Designing a minibinder for a DUF4269 protein

The target is a DUF4269 domain-containing protein from Chloroflexota.

Target sequence: MQHQAFNLNTLKNGTERQQAAYDAIVRIGVMQALRPYTPVLAGTIPLDVDIPGSDLDILCYAPDLDTFAAEAEQQYGHIPTFNAQTKPINGHATHLVRFQAFDFDFELFTQAIPVEQQNGYVHMLIEHRLLALFPQSREPIRNLKRGGLKTEPAFAHHFKLIGDPYIVLLQLARLDDADLLRRFTT

Starting binder sequence: MEVTIELNGREYEVEIDEDELREPKDFYGDFRDYDYRQEFELEVDDELYWVVVVINKDGDVRFGIVPL

A model of the two together, with the target as the first chain:
């Protein structure tokens, strides 16, 4: 089952930017067209910590990246800004599709790893949990990103986490909400 | 092996066991890409910290530290 953070209906009733993202996603039909690859909306727009220029990120799972690549080109290769490449990211072959539609930069991020186990999914879940428990953190984190920090570094800075932001957030993901509240309340 | 971690602007040398079993399925996401990992508690100035150390295939050491 998808986590609430990935629910498109939440975007439909969200901020103006989120509503525009919902409309764009529906219009390109990506969730239906790529349904065999379990597409999941991720990134900063559904978290409501995006800044100008933030992408619309779609995470997909494909056991065979070449099959996914052919399907994505069939669906979206007609778009003039369409670009696709396969490269390793964190040691995993990754197929990246990018194109512009409806004032958004779409990125389809696909690995031969179930979406729920991908870094983008796991980081988004802990980031969502932290924002839900500490909603006052949203604007300070957005401001850190405006100043040049990427999302995970911005969360780590705000919550005064030590070491590698991408590692320490995975540590926090192992804690339940009661532990997170106890750890970061005052 | 000895690795150096940084905590509150100070460096600490900690001994890790390179022979400790790597269990990629024990971690989500990025942790699965590392050859070696270890976690432990470290006491500094009467405060406890939960430390995770990971070492990639190139020997790069990365760590995360959560105050307890």
């Amino acid at each position: 089952m998808q986590h609430q953070a990935f629910n498109l209906n939440t975007l439909k009733n969200g901020t103006e930017r989120q509503q525009a993202a919902y409309d764009a996603i529906v219009r390109i039909g990506v969730m239906q067209a790529l349904r065999p690859y379990t597409p999941v909306l991720a990134g900063t727009i559904p978290l409501d910590v995006d800044i100008p220029g933030s992408d619309l990120d779609i995470l997909c799972y494909a056991p065979d990246l070449d099959t996914f690549a052919a399907e994505a080109e069939q669906q979206y290769g007609h778009i003039p800004t369409f670009n696709a490449q396969t490269k390793p990211i964190n040691g995993h072959a990754t197929h990246l599709v990018r194109f512009q539609a409806f004032d958004f930069d779409f990125e389809l991020f696909t690995q031969a790893i179930p979406v729920e186990q991908q870094n983008g999914y796991v980081h988004m879940l802990i980031e969502h949990r932290l924002l839900a428990l500490f909603p006052q953190s949203r604007e300070p984190i957005r401001n850190l990103k405006r100043g040049g920090l990427k999302t995970e570094p911005a969360f780590a800075h705000h919550f005064k986490l030590i070491g590698d932001p991408y590692i320490v957030l995975l540590q926090l993901a192992r804690l339940d909400d009661a532990d997170l509240l106890r750890r970061f309340t005052t | 092996m000895e690795v150096t971690i940084e905590l509150n602007g100070r460096e600490y040398e900690v001994e890790i066991d390179e022979d400790e079993l790597r269990e990629p399925k024990d971690f989500y996401g990025d942790f699965r890409d590392y050859d070696y990992r270890q976690e432990f508690e470290l006491e500094v100035d009467d405060e406890l910290y939960w430390v995770v150390v990971v070492i990639n295939k190139d020997g790069d050491v990365r760590f995360g530290i959560v105050p307890l």

All structures and binding outcomes here are computational predictions, and none has been measured.

1. What happens on changing the binder's aspartate 30 to asparagine and proline 67 to glutamate? Asp30, in a loop, hydrogen-bonds to target Asn90 and Asn119, while Pro67, in the fifth strand, rests against target Arg183. The mutant is predicted to bind better and becomes the incumbent, the design on which further changes are made. Asn30 trades those bonds for contact with target Val122, and Glu67 keeps a backbone bond to Arg183. These contacts do not readily explain the gain.

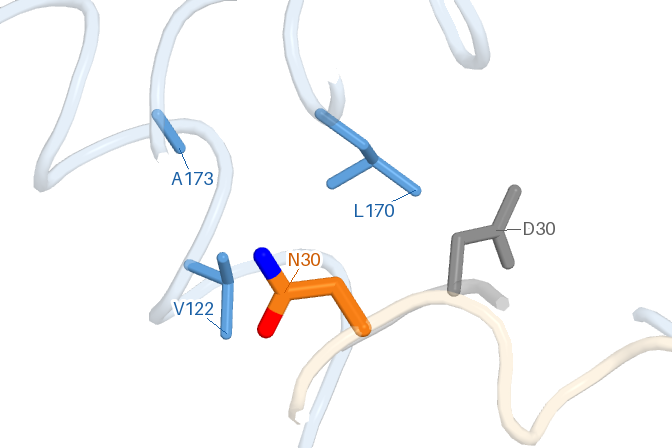
Aspartate 30 to asparagine near target Val122 and Leu170, with the old binder overlaid on the new pose, the old side chain gray, the new one orange and target residues blue. These views use one predicted model apiece and draw its polar contacts as dashes; the text follows the consensus of the predictions, so the two can differ.

2. How does the binder respond to valine 52 to aspartate, phenylalanine 63 to tryptophan and leucine 68 to phenylalanine? Val52, in the fourth strand, meets target Ile167 and Gln171, Phe63 lies against target Gly163, and Leu68 grazes target Arg183. The combination is computed to be very unfavorable, and the incumbent stays. No reliable complex emerges. A charge beside the greasy Ile167 may be costly, though either larger ring could contribute.

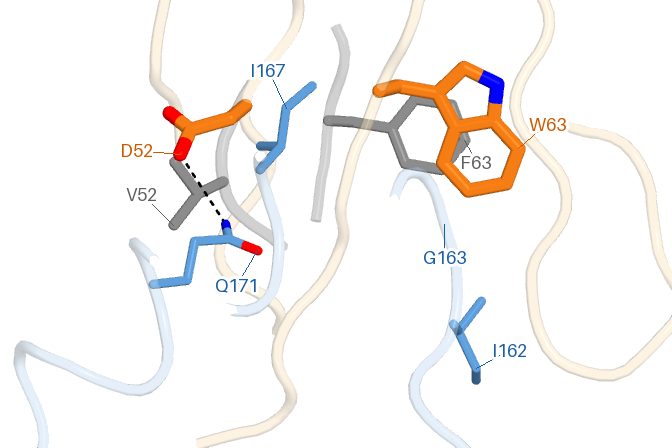
Phenylalanine 63 to tryptophan and valine 52 to aspartate, with target Gly163, Ile167 and Gln171.

3. What about asparagine 30 to isoleucine, valine 54 to tryptophan and valine 66 to tyrosine? On the target, Val122 meets the binder's Asn30, Ile167 meets its Val54, and Gln171 and Arg183 meet its Val66. This mutant is predicted to bind far worse and is dropped. It cannot be placed with confidence, perhaps because two large rings crowd the space between the binder's strands and the target helix.

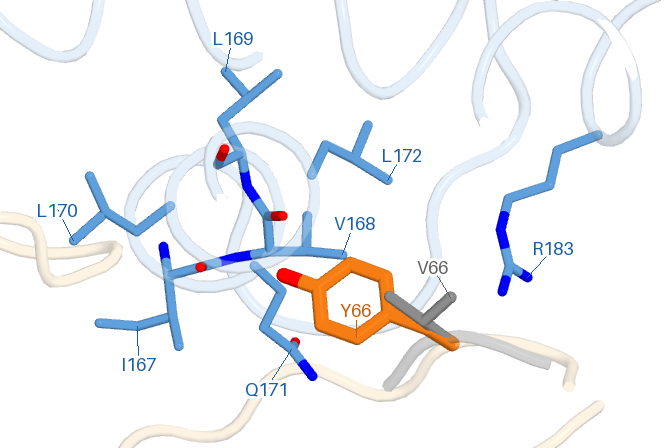
Valine 66 to tyrosine, overlaid on the earlier pose, with target Val168, Gln171, Leu172 and Arg183.

4. How do glutamate 6 to aspartate, isoleucine 65 to leucine and glutamate 67 to alanine fare? Binder Glu6 brushes target Ile162. Binder Ile65 leans on that residue and bonds through its backbone to both it and target Gln171, while the Glu67 backbone bonds to target Arg183. Predicted binding is worse, so the incumbent holds. Leu65 and Ala67 keep their contacts and Asp6 loses only a faint one, leaving the cause unclear.

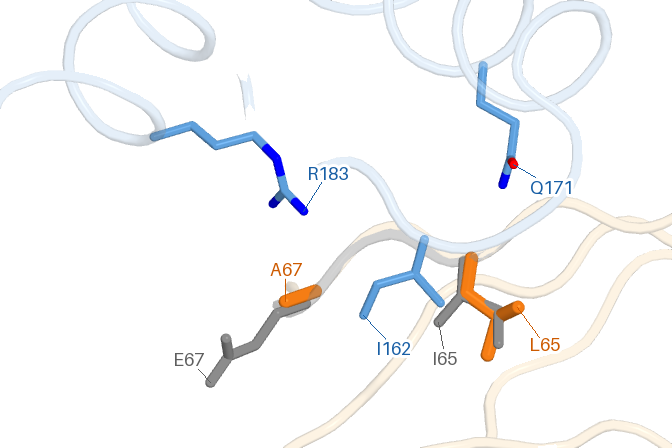
Isoleucine 65 to leucine and glutamate 67 to alanine, with target Ile162, Gln171 and Arg183.

5. What follows from arginine 62 to lysine and glycine 64 to serine in the binder's fifth strand? Arg62 forms a salt bridge with target Asp164, and Gly64 lightly touches target Ile162, Ile167, Val168 and Gln171. The pair is computed to be strongly unfavorable and is discarded. Lys62 keeps the bridge. Ser64 presses against Ile167 and Val168 and hydrogen-bonds to Gln171, which loses its bond to binder Ile65. Even a small side chain here may disturb the strand's fit, so added contacts need not help.

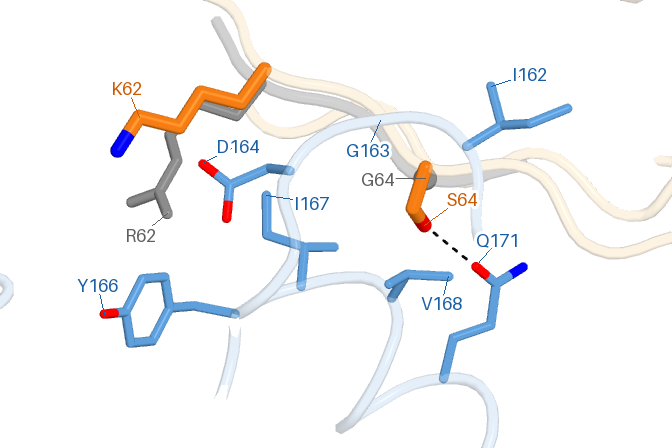
Glycine 64 to serine and arginine 62 to lysine, with target Asp164, Ile167, Val168 and Gln171.

6. What comes of aspartate 33 to leucine, arginine 62 to methionine and leucine 68 to glutamate? Binder Asp33 hydrogen-bonds to target His92 and Asn119, Arg62 pairs with target Asp164, and Leu68 skims target Arg183. The mutant is predicted to bind much worse and is set aside. Its placement is uncertain, plausibly because leucine and methionine cannot replace the polar side-chain bonds.

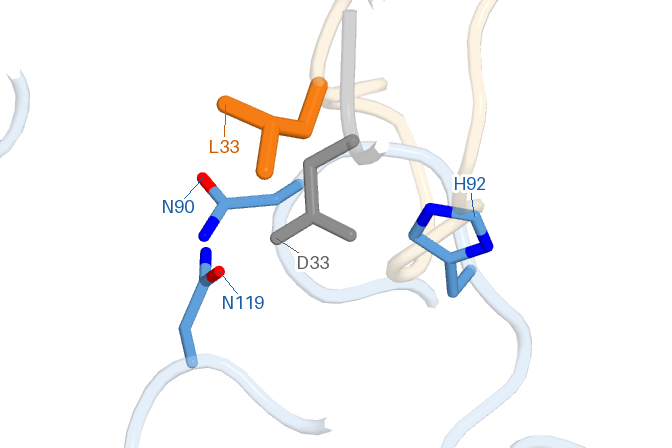
Aspartate 33 to leucine, overlaid on the earlier pose, with target Asn90, His92 and Asn119.

7. Where do asparagine 30 to aspartate, arginine 37 to tyrosine and valine 66 to isoleucine lead? Binder Asn30 touches target Val122, Arg37 sits near the similarly charged target Arg174, and Val66 meets target Gln171 and Arg183. Predicted binding is about the same, and the incumbent remains. Asp30 bonds to target Asn119, Tyr37 has no lasting contact, and Ile66 lies against target Val168, Gln171 and Leu172. The effects may be small or may cancel.

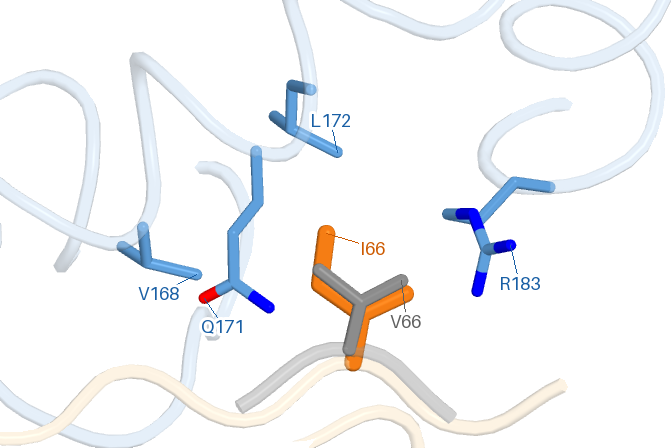
Valine 66 to isoleucine, with target Val168, Gln171, Leu172 and Arg183.

8. What is the effect of arginine 32 to aspartate, phenylalanine 63 to tyrosine and glutamate 67 to lysine? Binder Arg32 hydrogen-bonds to target Gln117, Phe63 covers target Gly163 and pairs backbones with target Asp164, and the Glu67 backbone bonds to target Arg183. The set is computed to be favorable and gives a new incumbent. Tyr63 and Lys67 preserve the contacts, while Asp32 only brushes the target loop from Asn90 to His92. No new bond accounts for the improvement.

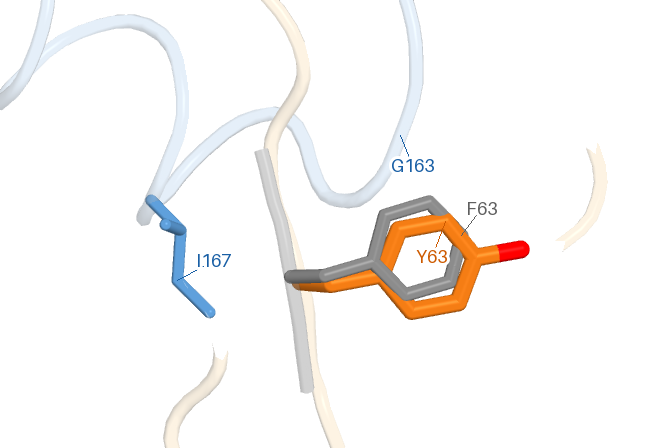
Phenylalanine 63 to tyrosine, with target Gly163 and Ile167.

9. How does the binder fare with phenylalanine 31 to valine, glutamate 39 to arginine and valine 54 to alanine? Phe31 and Val54 both contact target Ile167, and Glu39, in the third strand, forms a salt bridge with target Arg174. Far worse binding is predicted, and nothing is kept. No dependable pose is found. The smaller side chains probably leave Ile167 poorly covered, while Arg39 would turn attraction into repulsion.

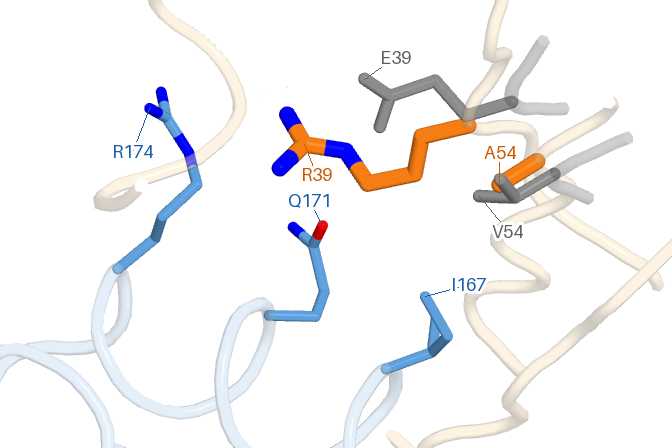
Glutamate 39 to arginine and valine 54 to alanine, with target Ile167, Gln171 and Arg174.

10. What if the changes are asparagine 30 to glutamine, aspartate 32 to serine and isoleucine 65 to tryptophan? Both binder loop residues make light contacts around target His92, while Ile65 fits against target Ile162. The result is computed to be highly unfavorable, leaving the incumbent in place. The binding mode is uncertain. Tryptophan may be too bulky for the backbone pairing there, although its effect is not isolated.

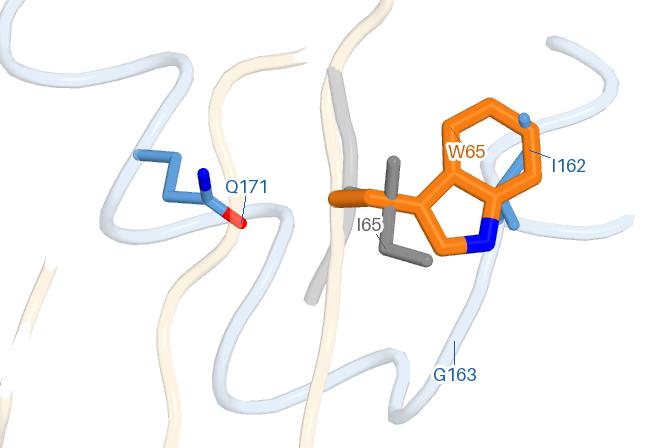
Isoleucine 65 to tryptophan, overlaid on the earlier pose, with target Ile162, Gly163 and Gln171.

11. What do phenylalanine 31 to glutamine, aspartate 32 to glutamine, tyrosine 49 to valine and valine 54 to lysine do together? Binder Phe31 and Val54 rest on target Ile167, Asp32 grazes the target's Asn90 loop, and Tyr49 has no consistent partner. The mutant is predicted to bind far worse and is rejected. It has no convincing placement, likely in part because polar groups replace the hydrophobic cover over Ile167.

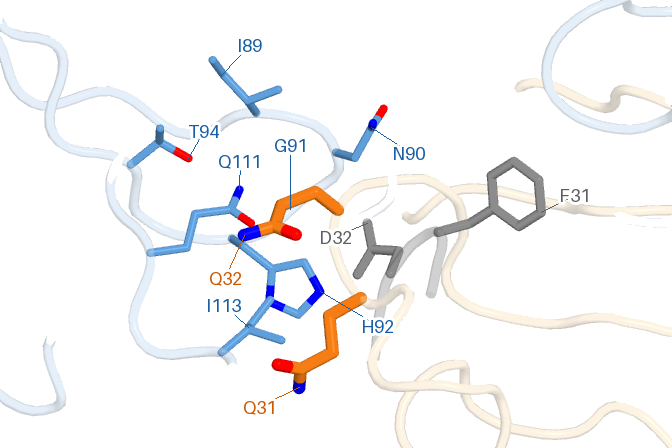
Aspartate 32 to glutamine and phenylalanine 31 to glutamine, overlaid on the earlier pose, with target Asn90, His92 and Ile113.

12. How about asparagine 30 to methionine, aspartate 32 to arginine and isoleucine 65 to leucine? Binder Asn30 and Asp32 sit loosely near target His92, and Ile65 adjoins target Ile162. These changes are computed to be unfavorable and are not retained. Met30 makes only glancing contacts, Arg32 bonds to target His92 and Gln117, and Leu65 keeps the backbone bonds. Both mutants containing Leu65 fall behind, which suggests a preference for isoleucine's shape without proving it.

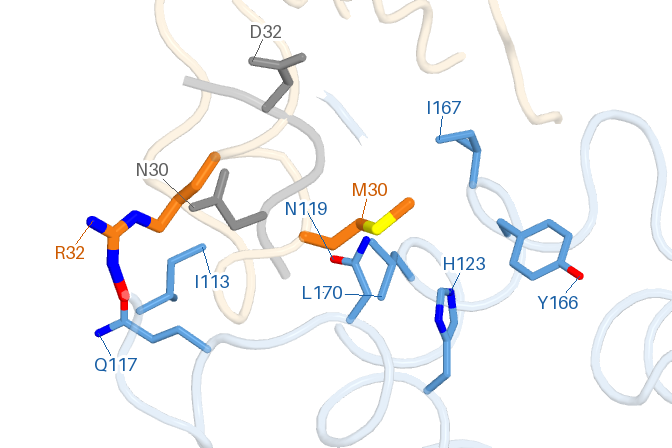
Asparagine 30 to methionine and aspartate 32 to arginine, with target Gln117, Asn119 and Leu170.

13. What results from lysine 25 to proline, arginine 37 to phenylalanine and valine 54 to leucine? Of these binder residues, only Val54 has a steady partner, target Ile167. The mutant is predicted to bind better and takes over as incumbent. Leu54 stays on Ile167, Phe37 grazes target Arg174, and Pro25 has no stable contact. Elsewhere, binder Asn30 gains a hydrogen bond to target His92 and Asp32 pairs backbones with target Asn90, though binder Val52 and Arg62 lose some packing. Leucine may fill the space better, or proline may steady the loop.

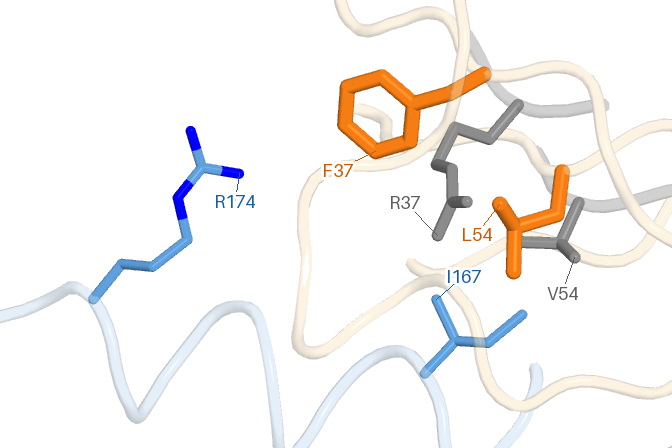
Valine 54 to leucine and arginine 37 to phenylalanine, with target Ile167 and Arg174.

14. How do glutamate 6 to glutamine, leucine 7 to isoleucine, phenylalanine 27 to leucine and lysine 57 to glutamate play out? Binder Leu7 contacts target Ile162, as Glu6 does faintly. Phe27 lies against target Val122, Leu170 and Arg174, and Lys57 has no regular partner. The combination is computed to be favorable and is carried forward. Leu27 retains Leu170 and Arg174, Gln6 and Ile7 brush Ile162, and Glu57 remains unengaged. Leucine may fit the helix surface more easily, but the contacts single out no cause.

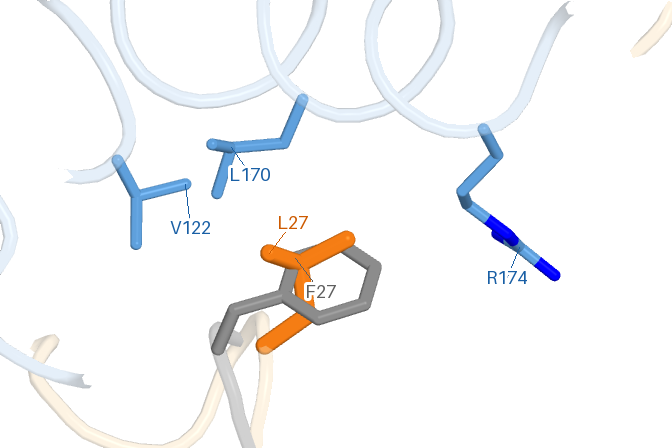
Phenylalanine 27 to leucine, with target Val122, Leu170 and Arg174.

15. What happens with phenylalanine 31 to methionine, glutamate 39 to glutamine and leucine 54 to alanine? Binder Phe31 nestles among target Tyr166, Ile167 and Leu170, Glu39 pairs with target Arg174, and Leu54 covers Ile167. Binding is predicted to be much worse, so the incumbent stands. Met31 keeps only Ile167, Ala54 scarcely reaches it, and Gln39 loses the bridge. Binder Asp26 pairs with Arg174 instead, apparently too little to offset the thinner hydrophobic contact and the lost bond from binder Asn30 to target His92.

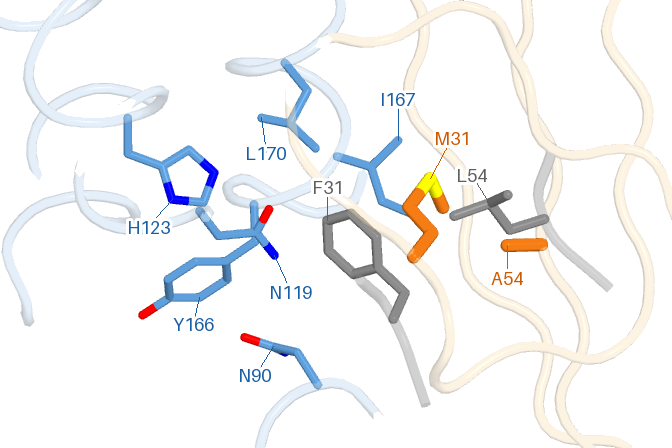
Phenylalanine 31 to methionine and leucine 54 to alanine, with target Tyr166, Ile167 and Leu170.

16. What comes of leucine 27 to alanine, asparagine 30 to leucine and leucine 68 to tyrosine? Binder Leu27 contacts target Leu170 and Arg174, Asn30 hydrogen-bonds to target His92, Gln117 and Asn119, and Leu68 skims target Arg183. The mutant is predicted to bind worse and is not adopted. Ala27 hardly reaches Leu170, Leu30 rests against target Gln118, Asn119 and Val122, and Tyr68 leans on Arg183. The new packing probably fails to repay the lost hydrogen bonds, including one from binder Tyr28 to Arg174.

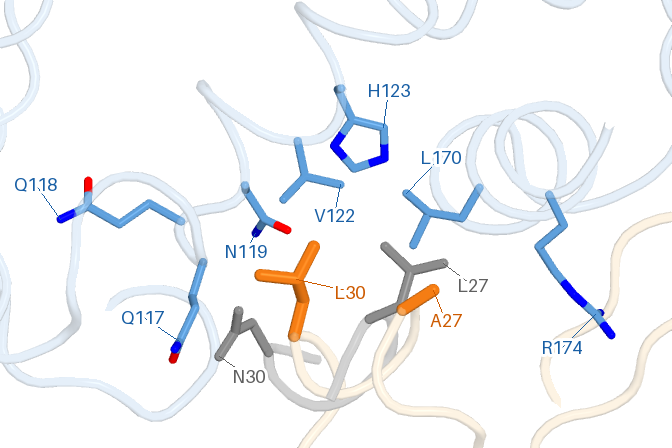
Asparagine 30 to leucine and leucine 27 to alanine, with target Gln117, Asn119, Val122, Leu170 and Arg174.

The best design overall is mutant 14, which builds on mutants 1, 8 and 13. It has a confidently modelled interface and is predicted to bind far better than the start.

Final sequence: MEVTIQINGREYEVEIDEDELREPPDLYGNFDDYDYFQEFELEVDDELYWVVVLINEDGDVRYGIVKL

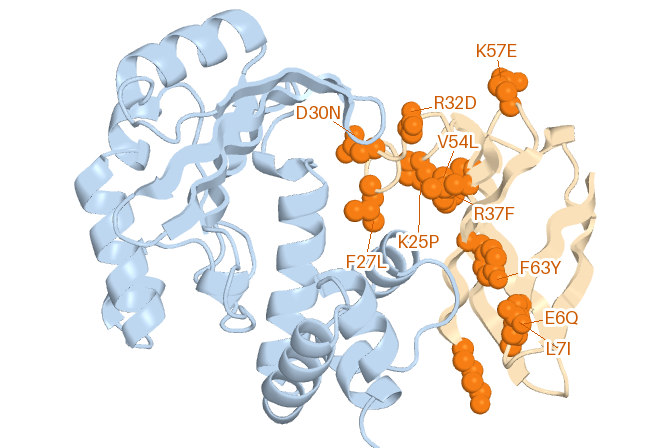
The whole final complex, with the target pale blue, the binder pale orange and side chains that differ from the start as orange spheres.

The predictions favor a binder that covers the target helix around Ile167 and Leu170 with hydrophobic side chains: phenylalanine at binder position 31 and medium aliphatic residues at 27 and 54. Binder Trp50, Val52 and Val66 extend that cover around target Gln171. The binder's fifth strand pairs with the target backbone at Ile162 and Asp164, and appears best served by tyrosine or phenylalanine at 63, glycine at 64 and isoleucine at 65.

Around this core, the predictions favor an acidic binder residue at 39 facing target Arg174, arginine at 62 facing target Asp164, and a short hydrogen-bonding side chain at 30 near target His92 and Asn119. Binder position 67 bonds through its backbone and accepts either charge. Because every mutant combines changes, these preferences are inferences. On that footing, the things to avoid in the binder are charges at 52 or 54, smaller side chains at 27 or 31, alanine at 54, added bulk at 64, and large rings at 54, 65 or 66.